Q: How does a binder grip a helical surface where oily side chains lie among charged ones? It has to cover the nonpolar patches without stranding charges away from water. Here the target is a HEAT repeat protein from Streptomyces, possibly a single domain of it, and the binder is a nanobody.

Target sequence: MPHDPSKTWLDALALLERDEAHLRLGAIAVMKRLTADNKDLVAPSAEVLQRALHQWEKDEPDLHQDVQTAAKELVATLTGQDPQQPGGPGRSS

Starting nanobody: QVQLVESGGGLVQAGGSLRLSCAASGSIFSNKIMGWYRQAPGKERELVAAIGNKLGFSYYADSVKGRFTISRDNAKNTVYLQMNSLKPEDTAVYYCAAIDTLYLPYYWGQGTQVTVSS

Structure prediction before any mutation:
């Protein structure tokens, strides 16, 4: 049933550091699941994915489109999942 | 067998600071996420902090957030844990770990004892 989510999250980050598209996609899928169940992982996961996108888009002209799309979609979910206070500082966009 | 060697542990009073070091031998360090775990007597080993390589992320357990800082020096194959504002509940053996991929074995050091007296 529950495993230590921090260990599983670190395993996903290790896959995200790999070059292979299918491993990165697997990592993003695991992160999506973990962040749905563990709100403490939302902010750090969004930050890591945004950094990953920045590095990949800078350094990898052949970045697989599915990886880019999956990462961007998860970032959008994670940054939209953080409920804003009514009238709060949600002024991005 | 690849070695990770922790150092920097010791006895310190509450509120004090220690800096742990973990030197890697062999080629384990490159392209790895590095982490620190700790284990207090009678408790399960828990993740304390981790640091990525290319992605530049850091992770901290809630119990140490704001007090501990993980860093790495790839030129020296070394990862550090700066521990500030230490509390007696931080008393544990601290282990360095290298994380390769999902479900693959971690590489572990032998540990360094940290004891925080009140």
């Amino acid at each position: 049933m529950p495993h230590d989510p921090s260990k599983t999250w670190l395993d996903a980050l290790a896959l995200l550091e790999r070059d292979e598209a299918h491993l990165r996609l697997g990592a993003i899928a695991v992160m999506k699941r973990l962040t749905a169940d563990n709100k403490d992982l939302v902010a750090p996961s969004a930050e890591v994915l945004q950094r990953a996108l920045h590095q990949w888009e800078k350094d990898e002209p052949d970045l697989h489109q599915d990886v880019q799309t999956a990462a961007k979609e998860l970032v959008a979910t994670l940054t939209g999942q953080d409920p804003q206070q009514p009238g709060g500082p949600g002024r991005s966009s | 067998q690849v070695q990770l060697v922790e150092s920097g542990g010791g006895l310190v009073q509450a509120g004090g600071s220690l800096r742990l070091s973990c030197a890697a031998s062999g080629s384990i360090f490159s392209n790895k996420i590095m982490g620190w775990y700790r284990q207090a007597p009678g408790k399960e080993r828990e993740l304390v902090a981790a640091i990525g390589n290319k992605l530049g992320f850091s992770y901290y357990a809630d119990s140490v957030k704001g007090r501990f800082t993980i860093s790495r020096d790839n030129a020296k194959n070394t990862v550090y844990l700066q521990m500030n504002s230490l509390k007696p509940e931080d008393t544990a053996v601290y282990y360095c770990a290298a994380i390769d991929t999902l479900y693959l074995p971690y590489y572990w050091g032998q540990g360094t004892q940290v004891t925080v007296s009140s």

A: The starting design lays its CDR2 loop against target residues including Trp9, Leu13, Glu17 and Val48, while CDR3 meets the target's Lys7, Leu10 and Asp11. Numbering is sequential along each chain and follows no antibody scheme. All structures and binding effects here are computed, not measured, and may be mistaken. Each round makes substitutions in the nanobody and is compared with the reference, the best design so far.

Q: What does A50S, in CDR2, do in the first round?

A: It brings a large predicted loss. Ala50 rests on the target's Leu10, whereas the serine variant cannot be placed on the target with confidence. A hydroxyl may be costly in a nonpolar spot, but there are no reliable new contacts to judge from. The starting design stays the reference.

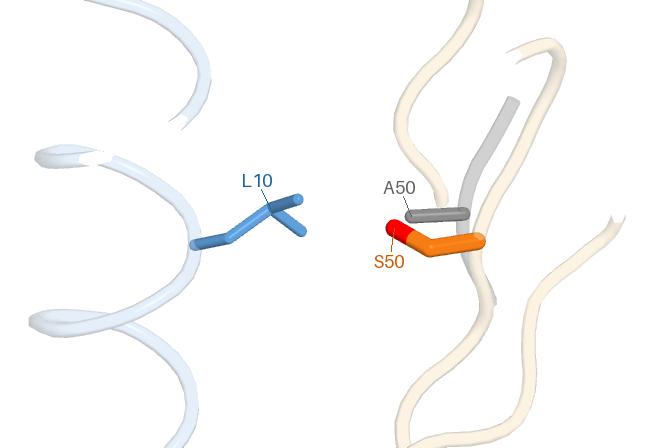
A50S beside target Leu10, with the old side chain gray, the new one orange and target residues blue. Throughout, dashed lines are the polar contacts of just the one model drawn; some don't hold up in repeat predictions, and the text doesn't count them.

Q: And G52L, in the same loop?

A: The modelled interface improves greatly, and this design becomes the reference. Gly52 only grazes the target's Glu17, while leucine lies against both Leu13 and Glu17. Binder Phe57 also picks up target Trp9 and Pro44, though binder Leu55 lets go of Leu16. Leucine probably fills a space that glycine leaves empty.

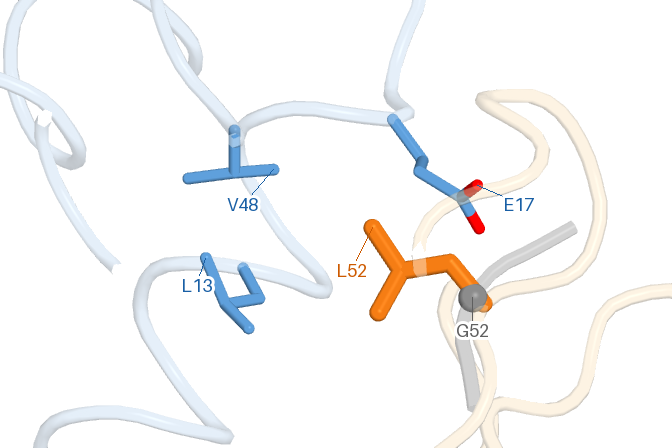
G52L with target Leu13, Glu17 and Val48.

Q: What comes of Y59V, further along CDR2?

A: A large loss is predicted, so Tyr59 stays. Tyrosine sits against the target's Trp9; valine keeps that contact and adds Glu47 and Val48. However, binder Phe57 leaves Trp9, and the backbone hydrogen bond between binder Gly56 and target Arg51 disappears. The smaller side chain may let the loop settle differently, at its neighbours' expense.

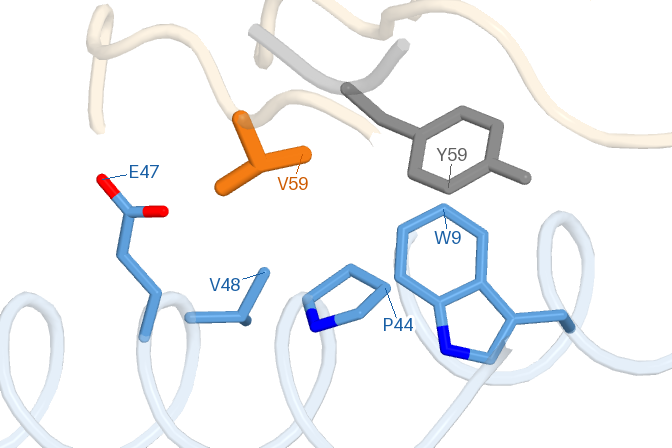
Y59V with target Trp9, Pro44, Glu47 and Val48.

Q: How about I33V in CDR1 together with N53S in CDR2?

A: The prediction is essentially unchanged, and the reference stands. Ile33 touches target Leu13 and Ala14, but valine reaches only Ala14. Ser53 keeps asparagine's backbone hydrogen bond to target Glu17 and adds another bond to that residue. The effects might cancel, or both might be small.

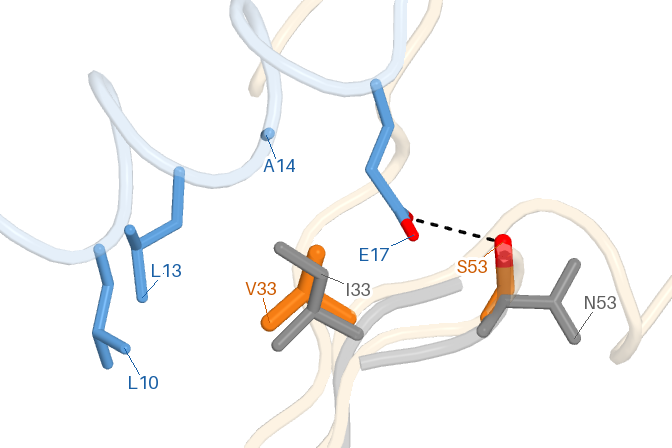
I33V and N53S with target Leu10, Leu13, Ala14 and Glu17.

Q: What happens with I33P alone?

A: The modelled interface deteriorates, so isoleucine remains. Proline, like valine, keeps target Ala14 and gives up Leu13. In addition, CDR3 loses its backbone hydrogen bonds to target Arg18 and its packing on Leu15. Since the valine design holds level without touching Leu13, proline's constrained backbone may be the greater problem.

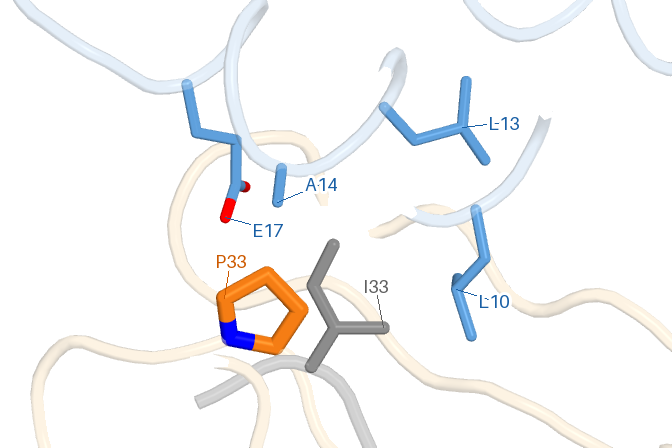
I33P with target Leu10, Leu13, Ala14 and Glu17.

Q: Back in CDR2, what does F57N do?

A: It causes a large predicted loss and is dropped. Phe57 spreads across the target's Trp9, Pro44, Glu47, Val48 and Arg51. Asparagine retains packing only on Val48 and Arg51, and hydrogen bonds to the backbone of Glu47. That bond seems a poor exchange for a broad nonpolar ring.

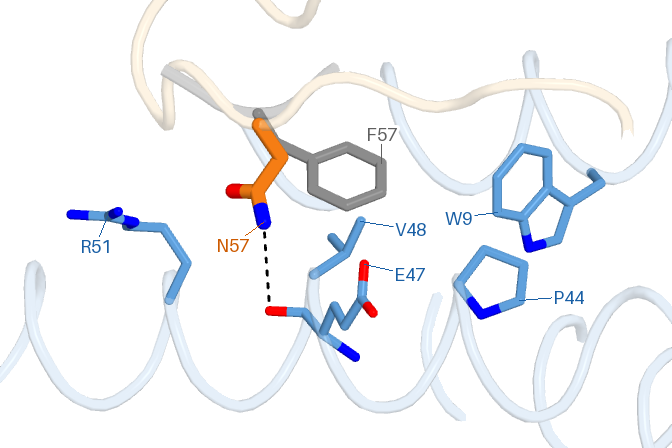
F57N with target Trp9, Pro44, Glu47, Val48 and Arg51.

Q: And the nearby L55A?

A: The result is a predicted loss, and Leu55 stays. Alanine preserves the backbone hydrogen bond to target Glu17 but lacks leucine's packing on the target's Glu17, Ala52 and Gln55. The side chain therefore appears to contribute something of its own.

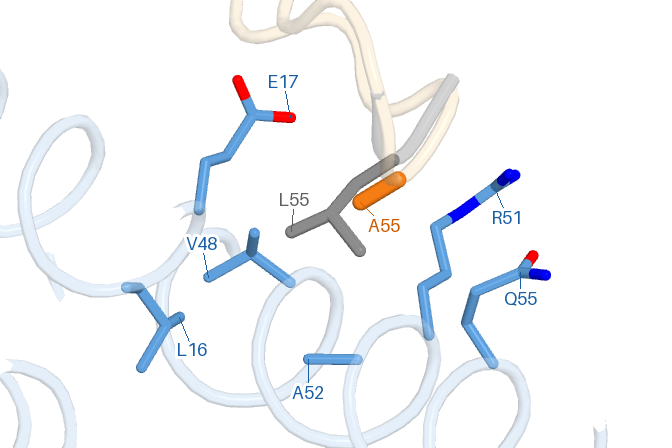
L55A with target Leu16, Glu17, Arg51, Ala52 and Gln55.

Q: How does L52Y fare?

A: The modelled interface deteriorates sharply, so leucine is kept. Tyrosine still meets target Leu13 but no longer Glu17, and binder Lys54 and Leu55 both lose their backbone hydrogen bonds to Glu17. The ring is probably too bulky for this space and pushes the loop away.

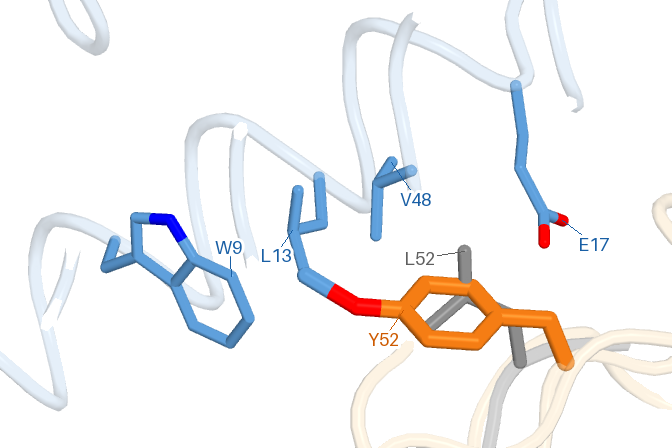
L52Y with target Trp9, Leu13, Glu17 and Val48.

Q: What about F57Y combined with I99L and L102F in CDR3?

A: Together they give a predicted loss, and none is carried forward. Tyr57 hydrogen bonds to the backbone of target Pro44 but gives up phenylalanine's packing on Trp9 and Pro44. Leu99 adds target Asp11 to isoleucine's Leu10 contact. Phe102 lies on target Leu15, without leucine's backbone bond to Arg18. The blame cannot be assigned to any one substitution.

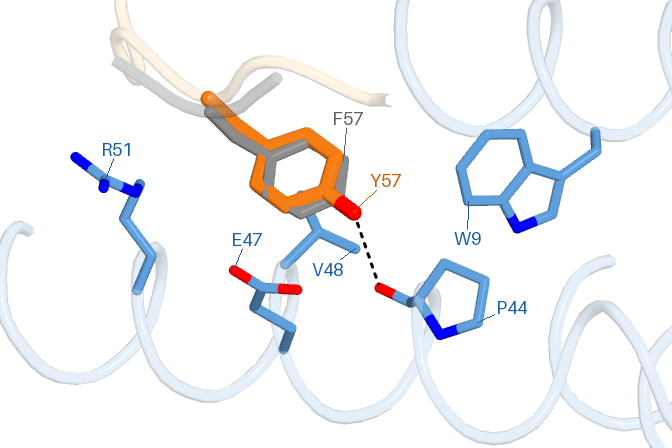
F57Y with target Trp9, Pro44, Glu47, Val48 and Arg51.

Q: And Y59W paired with I99F?

A: The predicted loss is large, leaving the reference in place. Trp59 adds target Pro44 to tyrosine's Trp9 contact, and Phe99 touches target Leu10 as isoleucine does. Meanwhile, binder Thr101 and Leu102 lose their backbone bonds to target Arg18. The extra bulk may displace CDR3, though either substitution could be responsible.

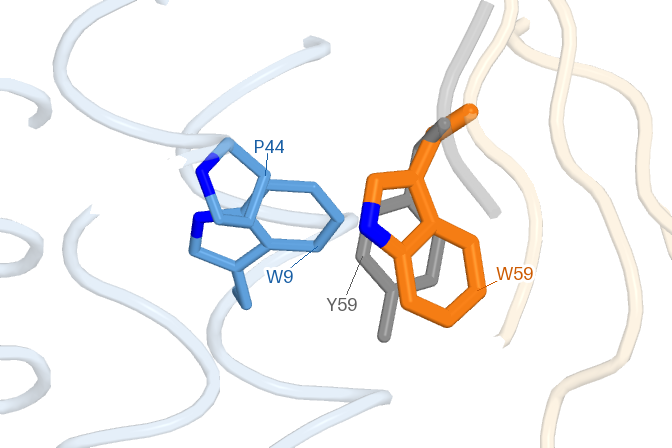
Y59W with target Trp9 and Pro44.

Q: What does F57S do?

A: The modelled interface deteriorates badly, and Phe57 remains. Serine offers a hydrogen bond to target Arg51 in place of all the ring's packing, and CDR3 loses contacts with target Asp11, Ala14 and Arg18. As with asparagine, a small polar group seems unable to replace that coverage.

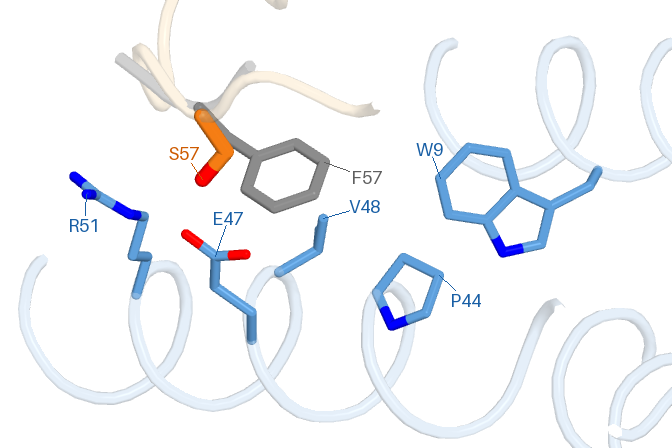
F57S with target Trp9, Pro44, Glu47, Val48 and Arg51.

Q: How do G56A in CDR2 and L102Y in CDR3 work out?

A: They yield a predicted gain, and both enter the reference. Ala56 keeps glycine's backbone hydrogen bond to target Arg51. Tyr102 packs against target Arg18, where leucine makes a backbone bond. Aromatic rings often lie well against arginine, and alanine may stiffen the loop, but their contributions cannot be separated.

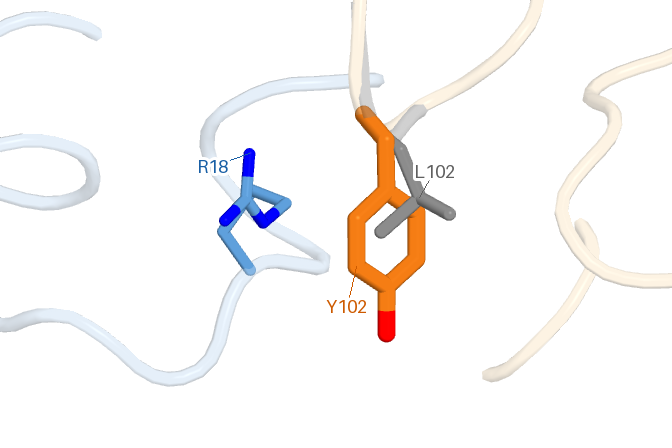
L102Y with target Arg18.

Q: What about F57I?

A: A large predicted loss follows, so phenylalanine stays. Isoleucine touches target Val48 and Arg51 but misses Trp9, Pro44 and Glu47. Being nonpolar is apparently insufficient here; the ring's reach and flat shape probably matter too.

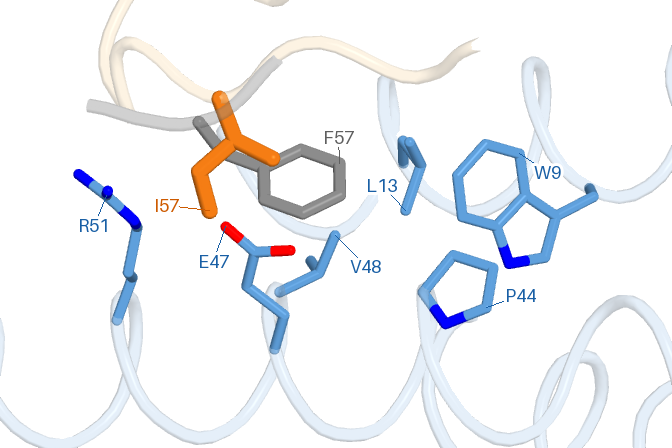
F57I with target Trp9, Pro44, Glu47, Val48 and Arg51.

Q: And I33T with L55F?

A: The modelled interface deteriorates greatly, and both are discarded. Thr33 touches target Leu10 instead of isoleucine's Leu13 and Ala14. Phe55 extends leucine's packing to target Leu16 and Trp56 but loses the backbone bond to Glu17. Either the polar threonine or the larger ring could be the cause, and the wider packing does not make up for it.

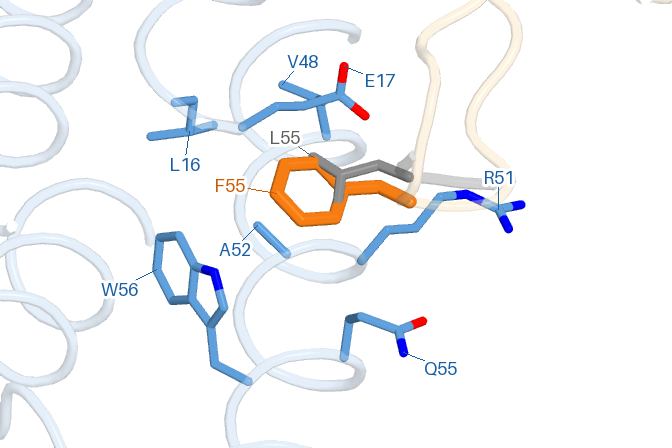
L55F with target Leu16, Glu17, Ala52, Gln55 and Trp56.

Q: What happens with K32Y in CDR1 plus T101K and Y106W in CDR3?

A: The modelled interface improves, and all three join the reference. Position 32 has no persistent target contact before or after. Lys101 keeps threonine's contact with target Ala14, adding a salt bridge to Glu17 and a backbone bond to Arg18. Trp106 retains tyrosine's packing on target Lys7 and hydrogen bond to Asp11, and reaches Leu10, but loses the bond to Lys7's backbone and the packing on Asp11. Charge pairing and better cover for Leu10 are both plausible contributors, neither tested alone.

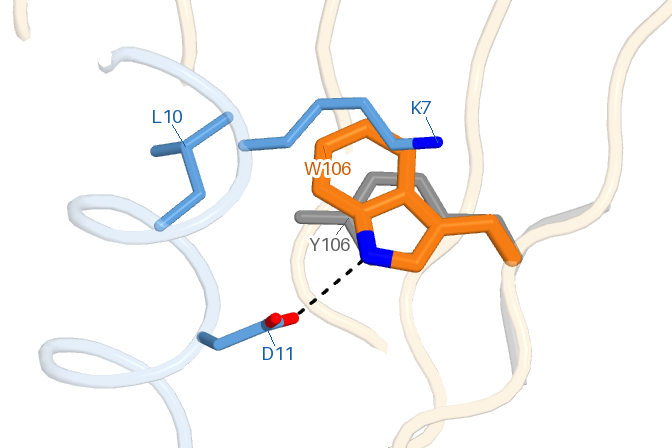
Y106W with target Lys7, Leu10 and Asp11.

Q: What about L52V together with the reversal W106Y?

A: The pair produces a large predicted loss, so Leu52 and Trp106 stay. Valine touches target Glu17 but falls short of Leu13, while tyrosine regains the bond to target Lys7's backbone and gives up Leu10. Binder Asn53 also loses its backbone bond to target Glu17, and binder Lys54 its salt bridge to Asp19. Valine being too short would fit the other results at position 52, but the reversal may share the blame.

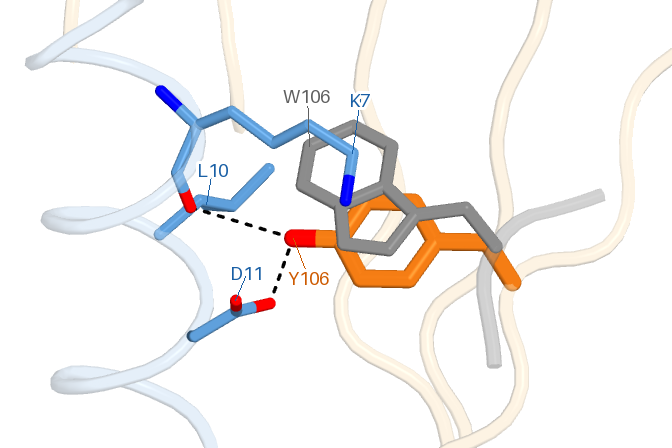
W106Y with target Lys7, Leu10 and Asp11.

Q: And P105A, in CDR3?

A: This is a predicted gain, and it becomes the reference. Neither proline nor alanine holds a lasting contact with the target, although binder Ile33 now reaches target Leu10. The contacts do little to explain the result; removing proline may let the loop relax.

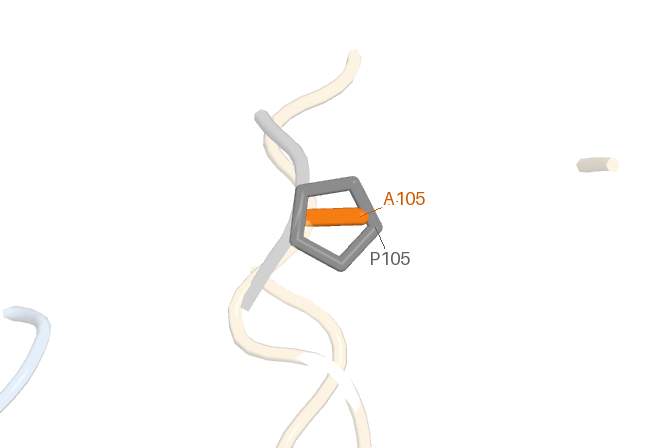
P105A, with no target residue close enough to be drawn.

Q: Which design is best overall?

A: The one carrying K32Y, G52L, G56A, T101K, L102Y, P105A and Y106W. It shows a large predicted gain over the start, and its interface is modelled with confidence.

Final nanobody: QVQLVESGGGLVQAGGSLRLSCAASGSIFSNYIMGWYRQAPGKERELVAAILNKLAFSYYADSVKGRFTISRDNAKNTVYLQMNSLKPEDTAVYYCAAIDKYYLAWYWGQGTQVTVSS

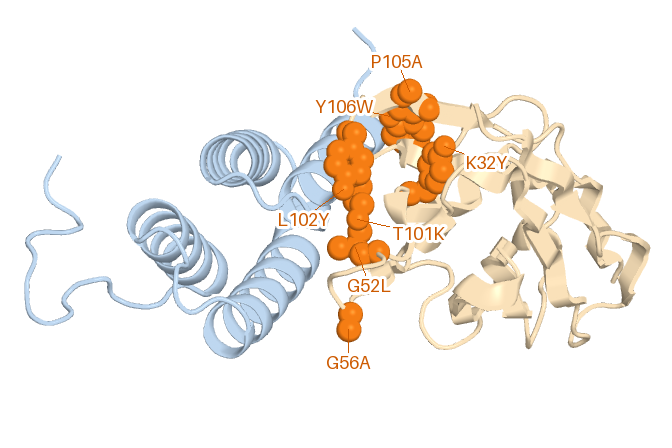
The final complex, with the target pale blue, the binder pale orange and side chains that differ from the start as orange spheres.

Q: So what does this target want from a binder?

A: The predictions favor closely fitted nonpolar side chains in CDR2: leucine at 52 against target Leu13 and Glu17, leucine at 55 against target Leu16 and Ala52, phenylalanine at 57 across target Trp9, Pro44 and Val48, and tyrosine at 59 on Trp9. They also favor keeping this loop's backbone hydrogen bonds to target Glu17 and Arg51, and its Lys54 salt bridge to target Asp19.

In CDR3 they favor lysine at 101 by target Glu17, tyrosine at 102 on Arg18 and tryptophan at 106 on Lys7 and Leu10, though each comes as part of a group. Alanine at 105 is preferred to proline on its own.

They disfavor serine at 50, proline at 33, tyrosine at 52, and the smaller replacements tried at 55, 57 and 59. An added hydrogen bond or a wider patch of packing is not expected to help if it costs the fit already there.